Engineer: One tyrosine stands out as the only aromatic side chain at this site on the target, a bacterial regulatory protein of the ArsR family from Pseudomonadota. The binder is a nanobody, numbered sequentially along its chain rather than by an antibody scheme.

Target: MSEKTTHPSVEEIELSAVLAALVDAKRRYIVQEFLKLEKGTERHCSAFNLNLSKATTSHHFRKLREAGLISQTDLGNRSVATLRYDDIEQRFPGLLALIANEDNDGVTS

Starting nanobody: QVQLQESGGGLVQPGGSLRLSCAASGSISSFESVGWYRQPPGKQREWVATILKQGYKHYADSVKGRFAISRDNAKNTVYLQMNDLKPEDTAVYYCNAVDKGVLSWGQGTQVTVSS

Structure prediction before any mutation:
Amino acid sequence: MSEKTTHPSVEEIELSAVLAALVDAKRRYIVQEFLKLEKGTERHCSAFNLNLSKATTSHHFRKLREAGLISQTDLGNRSVATLRYDDIEQRFPGLLALIANEDNDGVTS
Amino acid sequence: QVQLQESGGGLVQPGGSLRLSCAASGSISSFESVGWYRQPPGKQREWVATILKQGYKHYADSVKGRFAISRDNAKNTVYLQMNDLKPEDTAVYYCNAVDKGVLSWGQGTQVTVSS
């Protein structure tokens, strides 16, 4: 299944889309894990130990990408993603701090 | 609501350094984040750097390697060390903080980098 690699520009990022993407606890966990990394660190979707099918994992990453939370690069046989920290902090100062401080310990079990 | 006061701005030549301070009325050890933003003349405010409660630090690409954010909990102060300054760094610099889910902004300090 091919993944569409569309990304909203920073001006196209809407709060409602970001909030909708962040309703899901697994997507918040993915964002939390990116927040532990140096900005711009790329991660393959399988690095997050979500215990989900590839299709379901791709769905979660697509939702994050379409909302503007991650930038995803298709390498042909896999994709890697980075957190769009700059853009989210520019548009919604402090939002990522709230996500970083949430207790999400049960998501990977 | 937390009150924030920036200081340390000024006029500096390209290649120079400045250290900005953001002094807080509350205990910064409990803040979810403290961030620095800047507004260049005639442009929109842009994010510069953030330190999270857990100690993770994040920087905009334009300042990575030149700026360093740090905090001193005993002084209730967050710092932005700005090295190798460029004319493009000219802006009003604001700090903000998230405490108990509430976002507060400082008043800003002017940094001018001019040859």

How do they fit together?

Analyst: That tyrosine, the target's Tyr85, lies against binder Trp47, Thr50 and His58. The nanobody's framework also meets target Lys39, Glu89 and Pro93, while CDR2 reaches from the target's Leu35 to its Asn101. Every structure and binding effect here is a computational prediction, and none is measured.

Engineer: What does p.Ser29Ala + p.His58Asn do to the nanobody?

Analyst: Ser29 in CDR1 has no steady contact. His58 in CDR2 rests on target Leu35 and Tyr85 and hydrogen-bonds to the Leu35 backbone. The variant ranks better and becomes the current lead. Ala29 stays off the target, while Asn58 gives up Leu35 and settles against Lys39 and Tyr85. A smaller polar side chain may fit better there, though neither substitution is isolated.

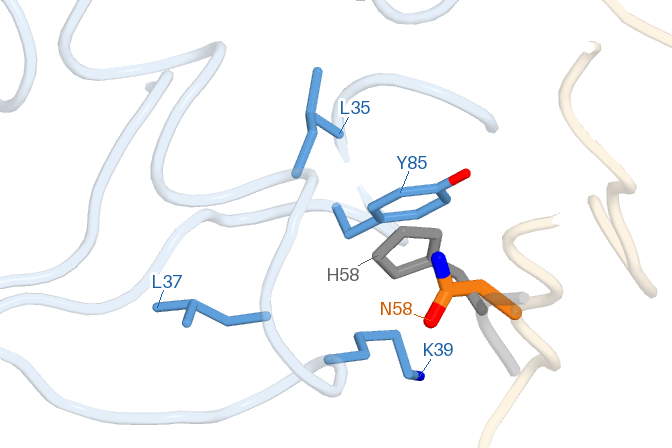
Binder p.His58Asn, with the old side chain gray, the new one orange, and target Leu35, Leu37, Lys39 and Tyr85 blue. The close-ups each come from a single predicted structure, whose polar contacts are dashed; only those that persist from model to model count as bonds in the text.

Engineer: And p.Tyr56Glu + p.Gly101Ser?

Analyst: Tyr56 in CDR2 leans on target Lys36, and Gly101 in CDR3 grazes target Leu98. Computed binding goes down sharply, and no reliable complex emerges. Glutamate might seem a match for lysine, but losing the ring's surface or the glycine's flexibility could outweigh that.

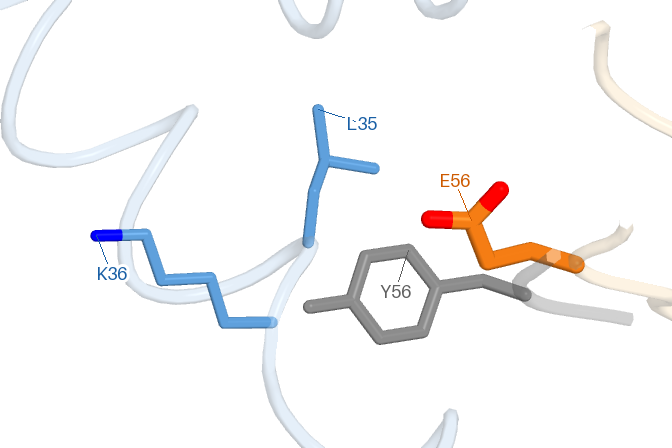
Binder p.Tyr56Glu beside target Leu35 and Lys36.

Engineer: How about p.Asn58Asp + p.Leu103Ile?

Analyst: Asn58 lies against target Lys39 and Tyr85, and Leu103 in CDR3 covers target Pro93. This ranks far worse, with the binder's placement uncertain. Both substitutions preserve size, but aspartate adds charge and removes a hydrogen-bond donor, while isoleucine branches nearer the backbone. Either might spoil the fit.

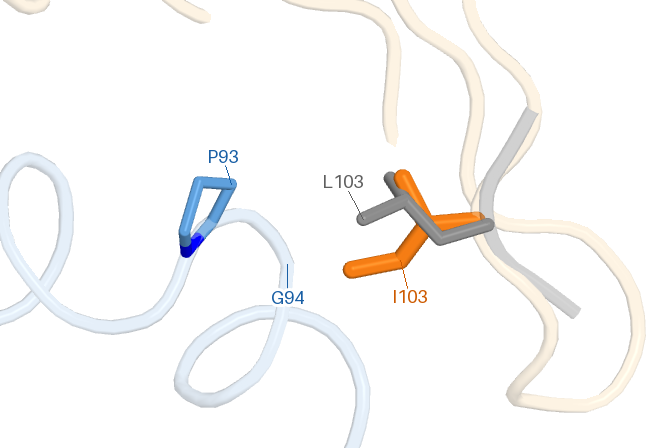
Binder p.Leu103Ile near target Pro93 and Gly94, overlaid on the earlier design's pose.

Engineer: What comes of p.Glu32Asp + p.Thr50Leu?

Analyst: Glu32 in CDR1 rests on target Asn101, and Thr50 in CDR2 brushes target Tyr85 and Glu89. The pair is predicted to weaken binding greatly, leaving no trustworthy arrangement. Aspartate may fall short, or leucine may crowd the acidic Glu89.

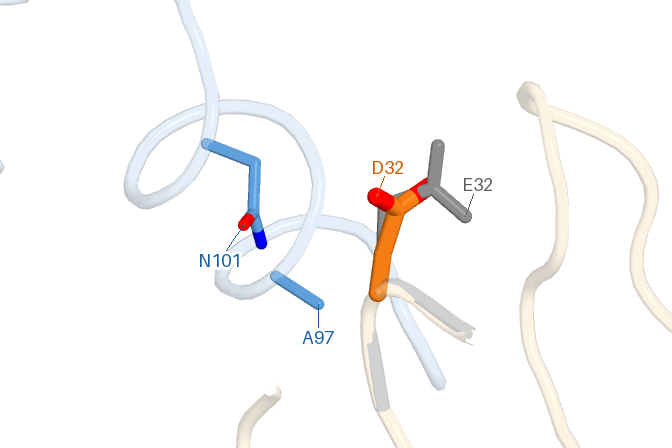
Binder p.Glu32Asp near target Ala97 and Asn101, overlaid on the earlier design's pose.

Engineer: Take p.Glu32Gln + p.Leu52Asn.

Analyst: Glu32 meets target Asn101, and Leu52 in CDR2 sits on target Ala97. The variant is computed to be highly unfavorable, and its docking is unresolved. Asparagine is probably a poor partner for alanine's methyl group, although the lost charge at 32 could also matter.

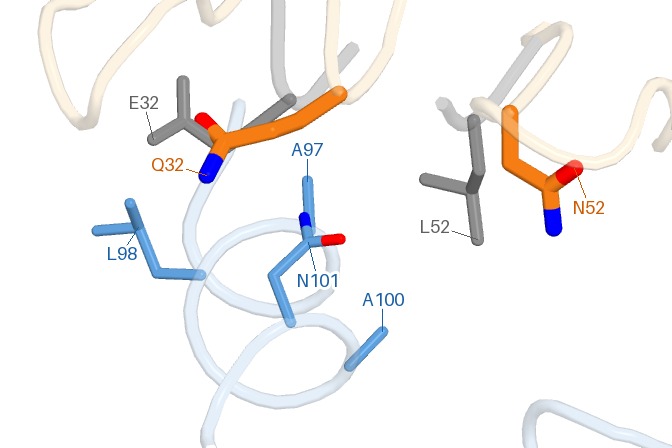
Binder p.Glu32Gln + p.Leu52Asn with target Ala97, Leu98, Ala100 and Asn101.

Engineer: And p.Leu52Ile + p.Leu103Gln?

Analyst: These leucines cover target Ala97 and Pro93, respectively. Replacing them is expected to hurt badly, and the complex loses definition. Isoleucine reshapes one nonpolar contact and glutamine makes the other polar, so shape, polarity or both could be responsible.

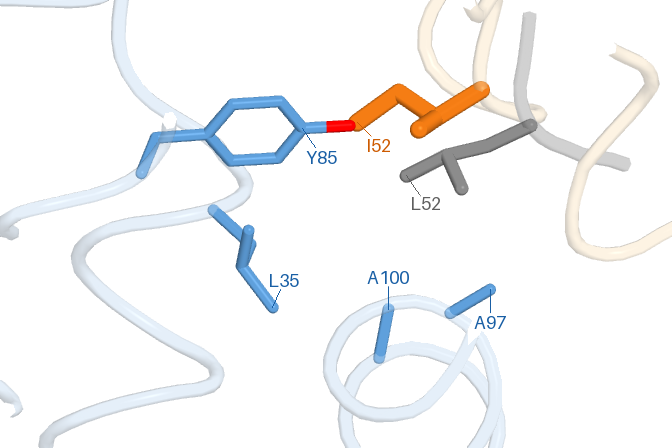
Binder p.Leu52Ile with target Leu35, Tyr85, Ala97 and Ala100.

Engineer: What happens with p.Gln54Asn + p.Asn58Tyr?

Analyst: Gln54 in CDR2 hydrogen-bonds to target Asn101 and the Ala100 backbone, while Asn58 meets target Lys39 and Tyr85. The variant ranks worse. Tyr58 keeps those neighbors and bonds to the target's Leu35 backbone, and binder Tyr56 gains contact with Leu35. However, Asn54 loses steady contact, and binder Tyr37 loses its bond to the target's Glu89 backbone. The shorter amide at 54 apparently cannot reach, and the ring at 58 may shift the fit.

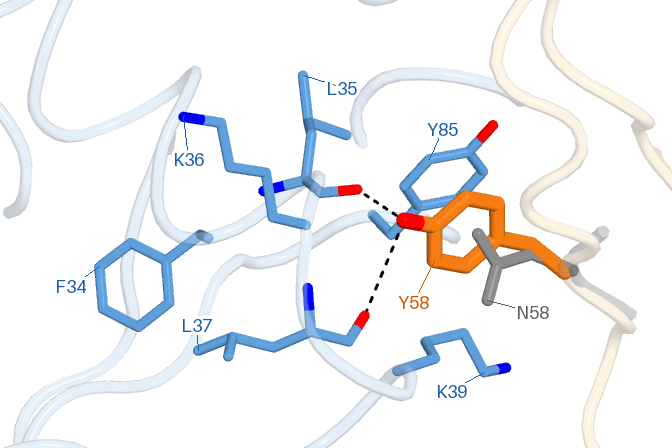
Binder p.Asn58Tyr with target Leu35, Lys39, Tyr85 and neighbors.

Engineer: What about p.Lys53Arg + p.Val98Ile?

Analyst: Lys53 in CDR2 just reaches target Asn101, and Val98 in CDR3 sits against target Gly94. Computed binding goes down steeply, with no dependable binding mode. Glycine lets a partner approach closely, so an extra carbon may not fit, but arginine's bulk is also a candidate.

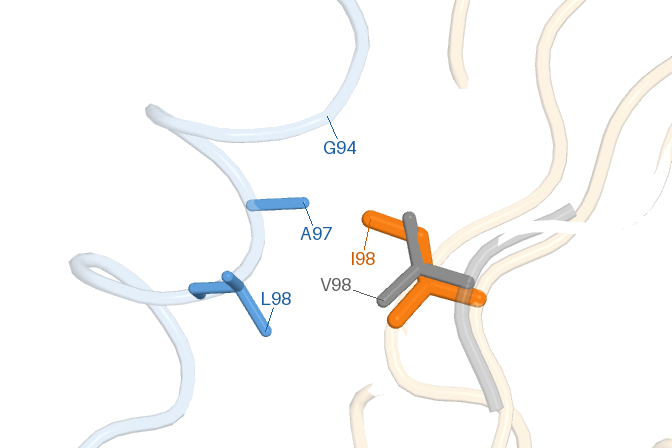
Binder p.Val98Ile facing target Gly94, Ala97 and Leu98.

Engineer: How does p.Thr50Met + p.Tyr59Trp fare?

Analyst: Thr50 lightly touches target Tyr85 and Glu89, and Tyr59 in CDR2 hydrogen-bonds through its backbone to target Lys39. It ranks far worse and has no settled orientation. Tryptophan could in principle keep that bond. Methionine, like leucine earlier, replaces a small hydroxyl-bearing residue with nonpolar bulk, which may be the shared problem.

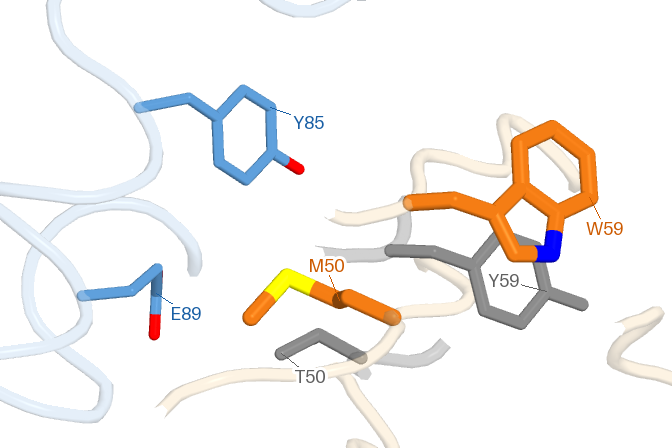
Binder p.Thr50Met + p.Tyr59Trp with target Tyr85 and Glu89.

Engineer: And p.Ser33Gly + p.Leu52Asn?

Analyst: Ser33 in CDR1 skims target Ala97, on which Leu52 rests. The combination is predicted to weaken binding severely, and the interface becomes uncertain. Asn52 has now accompanied two large drops, suggesting that Ala97 needs nonpolar cover. The glycine's own effect is hidden.

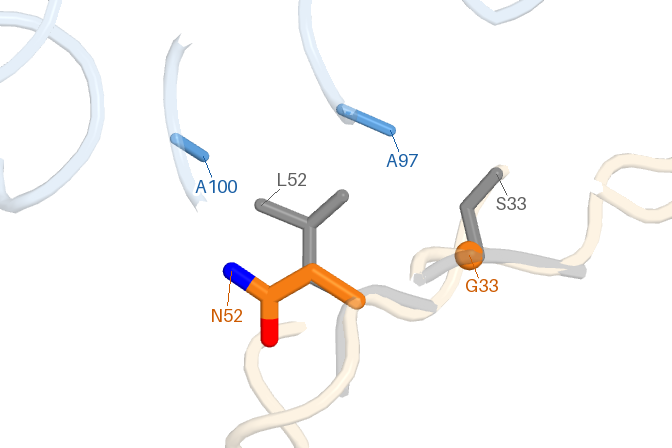
Binder p.Ser33Gly + p.Leu52Asn near target Ala97 and Ala100, overlaid on the earlier design's pose.

Engineer: Consider p.Ser33Glu + p.Asn58Gln.

Analyst: Ser33 is at the edge of target Ala97, and Asn58 adjoins target Lys39 and Tyr85. This is computed to be strongly unfavorable, without a credible complex. Glutamate may bring too much bulk and charge to a nonpolar patch, or glutamine may overshoot asparagine's position.

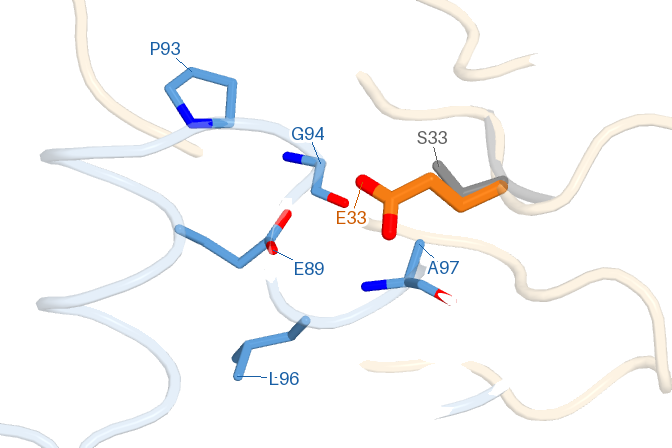
Binder p.Ser33Glu near target Glu89, Pro93 and Ala97, overlaid on the earlier design's pose.

Engineer: What does p.Gln54Trp + p.Tyr56Lys give?

Analyst: Gln54 bonds to target Ala100 and Asn101, and Tyr56 lies along target Lys36. The variant is expected to hurt a great deal, and the binder's position is unclear. Tryptophan cannot reproduce the amide's bonding pattern, and Lys56 may repel Lys36.

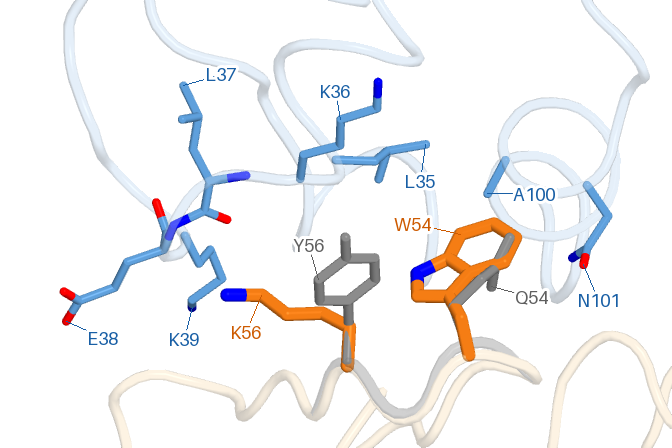
Binder p.Gln54Trp + p.Tyr56Lys near target Lys36, Ala100 and Asn101, overlaid on the earlier design's pose.

Engineer: How about p.Val34Met + p.Tyr56Gln?

Analyst: Val34 in CDR1 makes no lasting contact, while Tyr56 leans on target Lys36. Computed binding goes up, making this the current lead. Gln56 hydrogen-bonds to the target backbone at Leu35 and Leu37, and binder Asn58 gains a bond to target Tyr85. A neutral amide plausibly suits that exposed backbone. Met34 stays off the target but could contribute through the nanobody's internal packing.

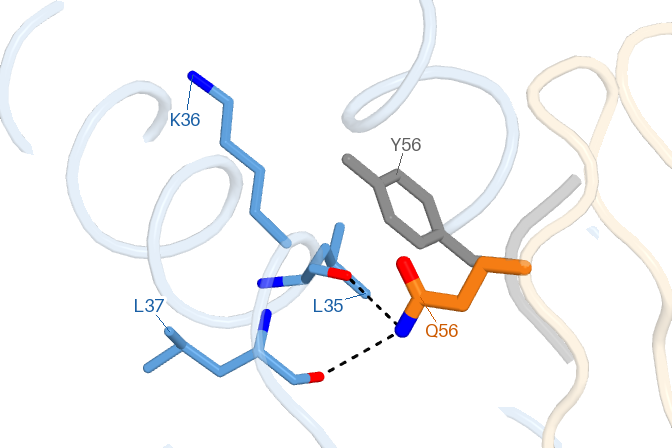
Binder p.Tyr56Gln with target Leu35, Lys36 and Leu37.

Engineer: And p.Ser33Arg + p.Lys53Tyr?

Analyst: Ser33 grazes target Ala97, and Lys53 now rests on target Asn101. The variant ranks far worse, with no convincing placement. Arginine, like glutamate, may be too large and charged for position 33, though the ring at 53 could also interfere.

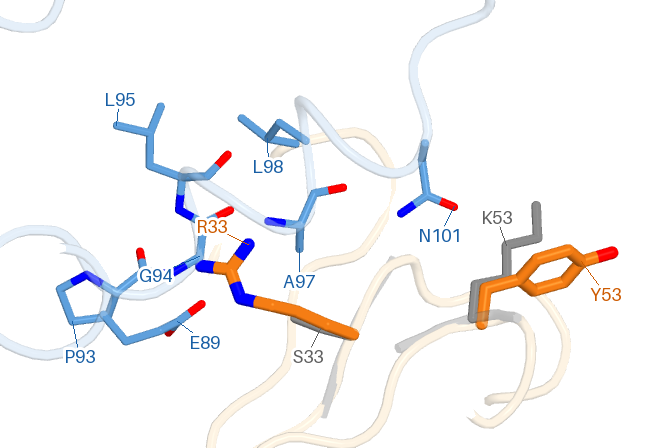
Binder p.Ser33Arg + p.Lys53Tyr near target Pro93, Ala97 and Asn101, overlaid on the earlier design's pose.

Engineer: What about p.Gln56Tyr + p.Asn58His?

Analyst: Gln56 bonds to the target's Leu35 and Leu37 backbone, and Asn58 touches target Lys39 and bonds to Tyr85. The pair is predicted to weaken binding. Both restored residues resume their starting contacts, and binder Gln54 regains its bond to the target's Ala100 backbone, but binder Tyr59 loses its backbone bond to target Lys39. Histidine may hold this stretch of CDR2 less snugly against Lys39, though losing the Gln56 bonds could also count.

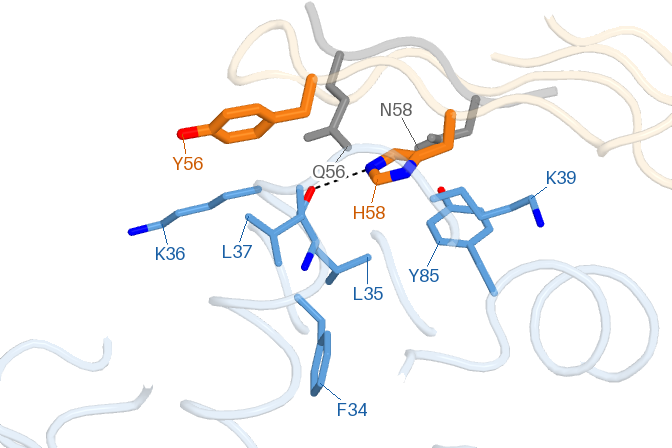
Binder p.Gln56Tyr + p.Asn58His with target Leu35, Lys36, Lys39, Tyr85 and neighbors.

Engineer: Take p.Gln56Leu + p.Val98Tyr.

Analyst: Gln56 bonds to the target backbone at Leu35 and Leu37, and Val98 abuts target Gly94. Computed binding goes down a long way, and docking is indeterminate. Leucine's side chain cannot hydrogen-bond, and tyrosine may be much too large against Gly94, consistent with the isoleucine variant there.

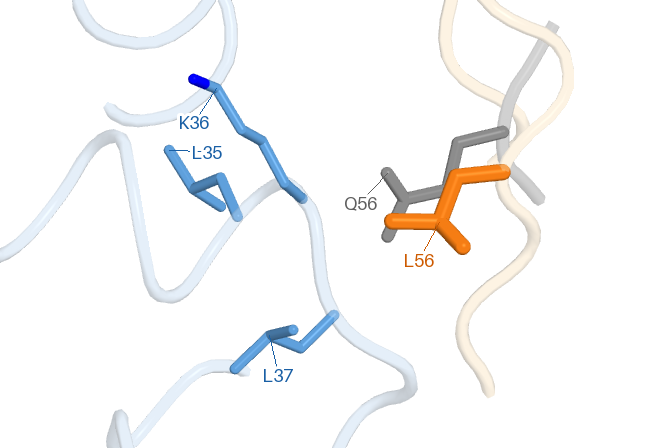
Binder p.Gln56Leu beside target Leu35, Lys36 and Leu37.

Engineer: How does p.Asn96Met + p.Leu103Ile fare?

Analyst: Asn96 in CDR3 brushes target Pro93, which Leu103 covers. This is computed to be unfavorable. Met96 only skims Pro93 and Gly94, and Ile103 hardly reaches Pro93. Binder Tyr37 and Val98 also stop packing against target Glu89 and Gly94, respectively, suggesting that the whole patch loosens. Since Ile103 permits a defined complex here, Asp58 looks the likelier cause of that earlier large drop.

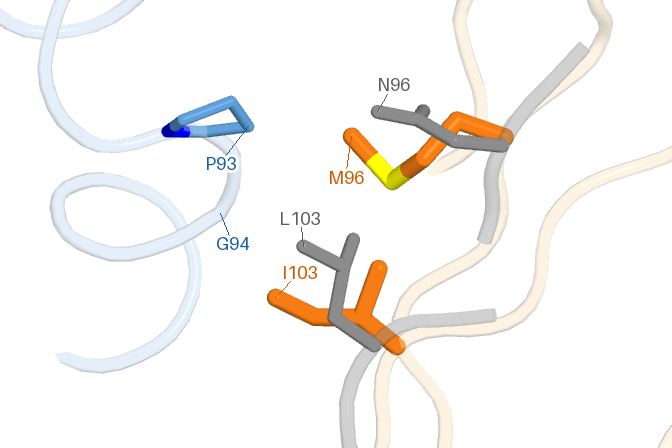
Binder p.Asn96Met + p.Leu103Ile with target Pro93 and Gly94.

Engineer: And p.Glu32Val + p.Asn96Lys?

Analyst: Glu32 lies against target Asn101 and bonds to it through its own backbone, while Asn96 is marginally in touch with target Pro93. The variant is expected to hurt substantially, with no reliable structure for the pair. Branched valine may disturb CDR1, or lysine may push charge into the nonpolar patch.

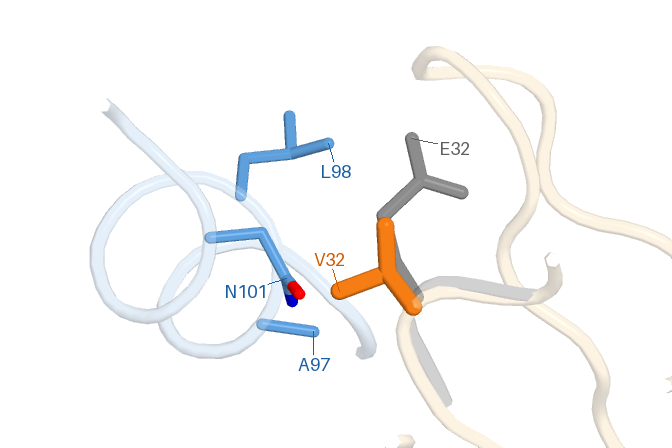
Binder p.Glu32Val near target Ala97, Leu98 and Asn101, overlaid on the earlier design's pose.

Engineer: What happens with p.Ser33Gly + p.Gln56Tyr?

Analyst: Ser33 skims target Ala97, and Gln56 bonds to the target's Leu35 and Leu37 backbone. The variant is predicted to strengthen binding and becomes the current lead. Gly33 still only grazes Ala97, and Tyr56 returns to target Lys36. Binder Asn58 trades its bond to target Tyr85 for one to the Lys39 backbone. Binder Gln54 bonds to the target's Ala100 backbone, and binder Val98 gains target Leu98. Glycine may allow closer seating, although it is not isolated. Each substitution appeared earlier in a variant that ranked worse, which casts suspicion on their partners there, Asn52 and His58.

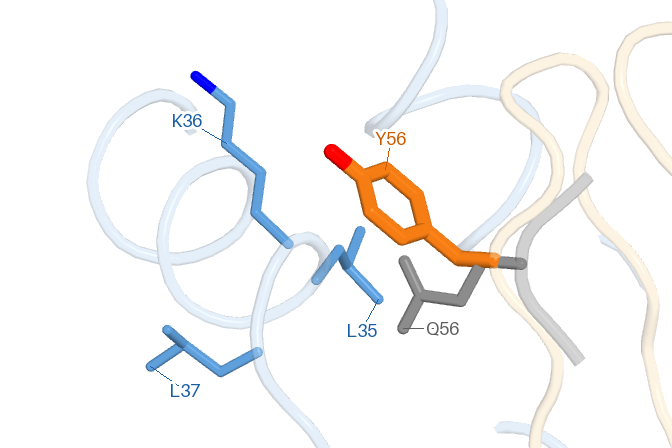
Binder p.Gln56Tyr with target Leu35, Lys36 and Leu37.

Engineer: Which design is best overall?

Analyst: That one, carrying p.Ser29Ala + p.Ser33Gly + p.Val34Met + p.His58Asn. It ranks far better than the start, and its predicted interface is confident. Contacts do not explain what, if anything, Ala29 and Met34 add.

Final nanobody: QVQLQESGGGLVQPGGSLRLSCAASGSIASFEGMGWYRQPPGKQREWVATILKQGYKNYADSVKGRFAISRDNAKNTVYLQMNDLKPEDTAVYYCNAVDKGVLSWGQGTQVTVSS

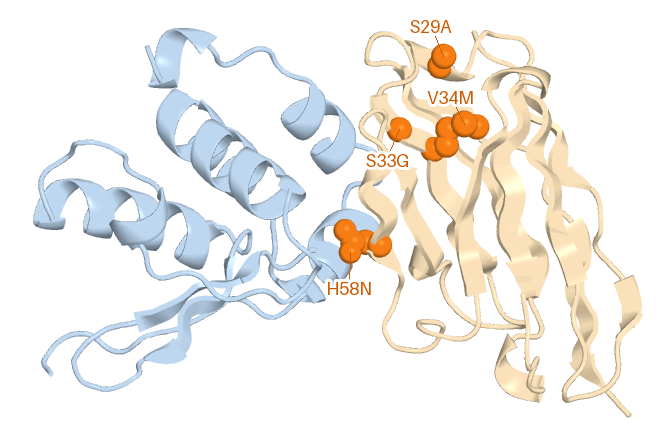
The whole final complex, with the target pale blue, the binder pale orange, and side chains that differ from the start as orange spheres.

Engineer: So what does this target want from a binder?

Analyst: The predictions favor close nonpolar cover over target Pro93, Gly94, Ala97 and Leu98, supplied by binder Leu103, Trp105, Val98 and Leu52, with a very small residue at 33.

The framework, never varied, carries much of the modelled interface. Binder Trp47 lies across target Lys39, Tyr85, Asp86 and Glu89, Tyr37 hydrogen-bonds to Glu89, and Arg45 bonds to Gln90. Binder Asp61 and Lys64 form salt bridges with target Lys39 and Glu38, though Asp61 also sits near the like-charged Asp86.

Elsewhere the predictions favor polar groups of the right length: binder Asn58 between target Lys39 and Tyr85, Thr50 bonding to target Glu89, and Gln54 reaching target Ala100 and Asn101, supported by binder Glu32 and Lys53. Position 56 accommodates tyrosine or glutamine.

Because substitutions come in pairs, the cautions are inferences. The predictions argue against bulk at binder positions 33, 50 and 98, added charge at 33, 56, 58 and 96, and polar replacements for Leu52 or Leu103. Even seemingly conservative swaps at 32, 52, 54 and 103 appear only in variants that rank worse.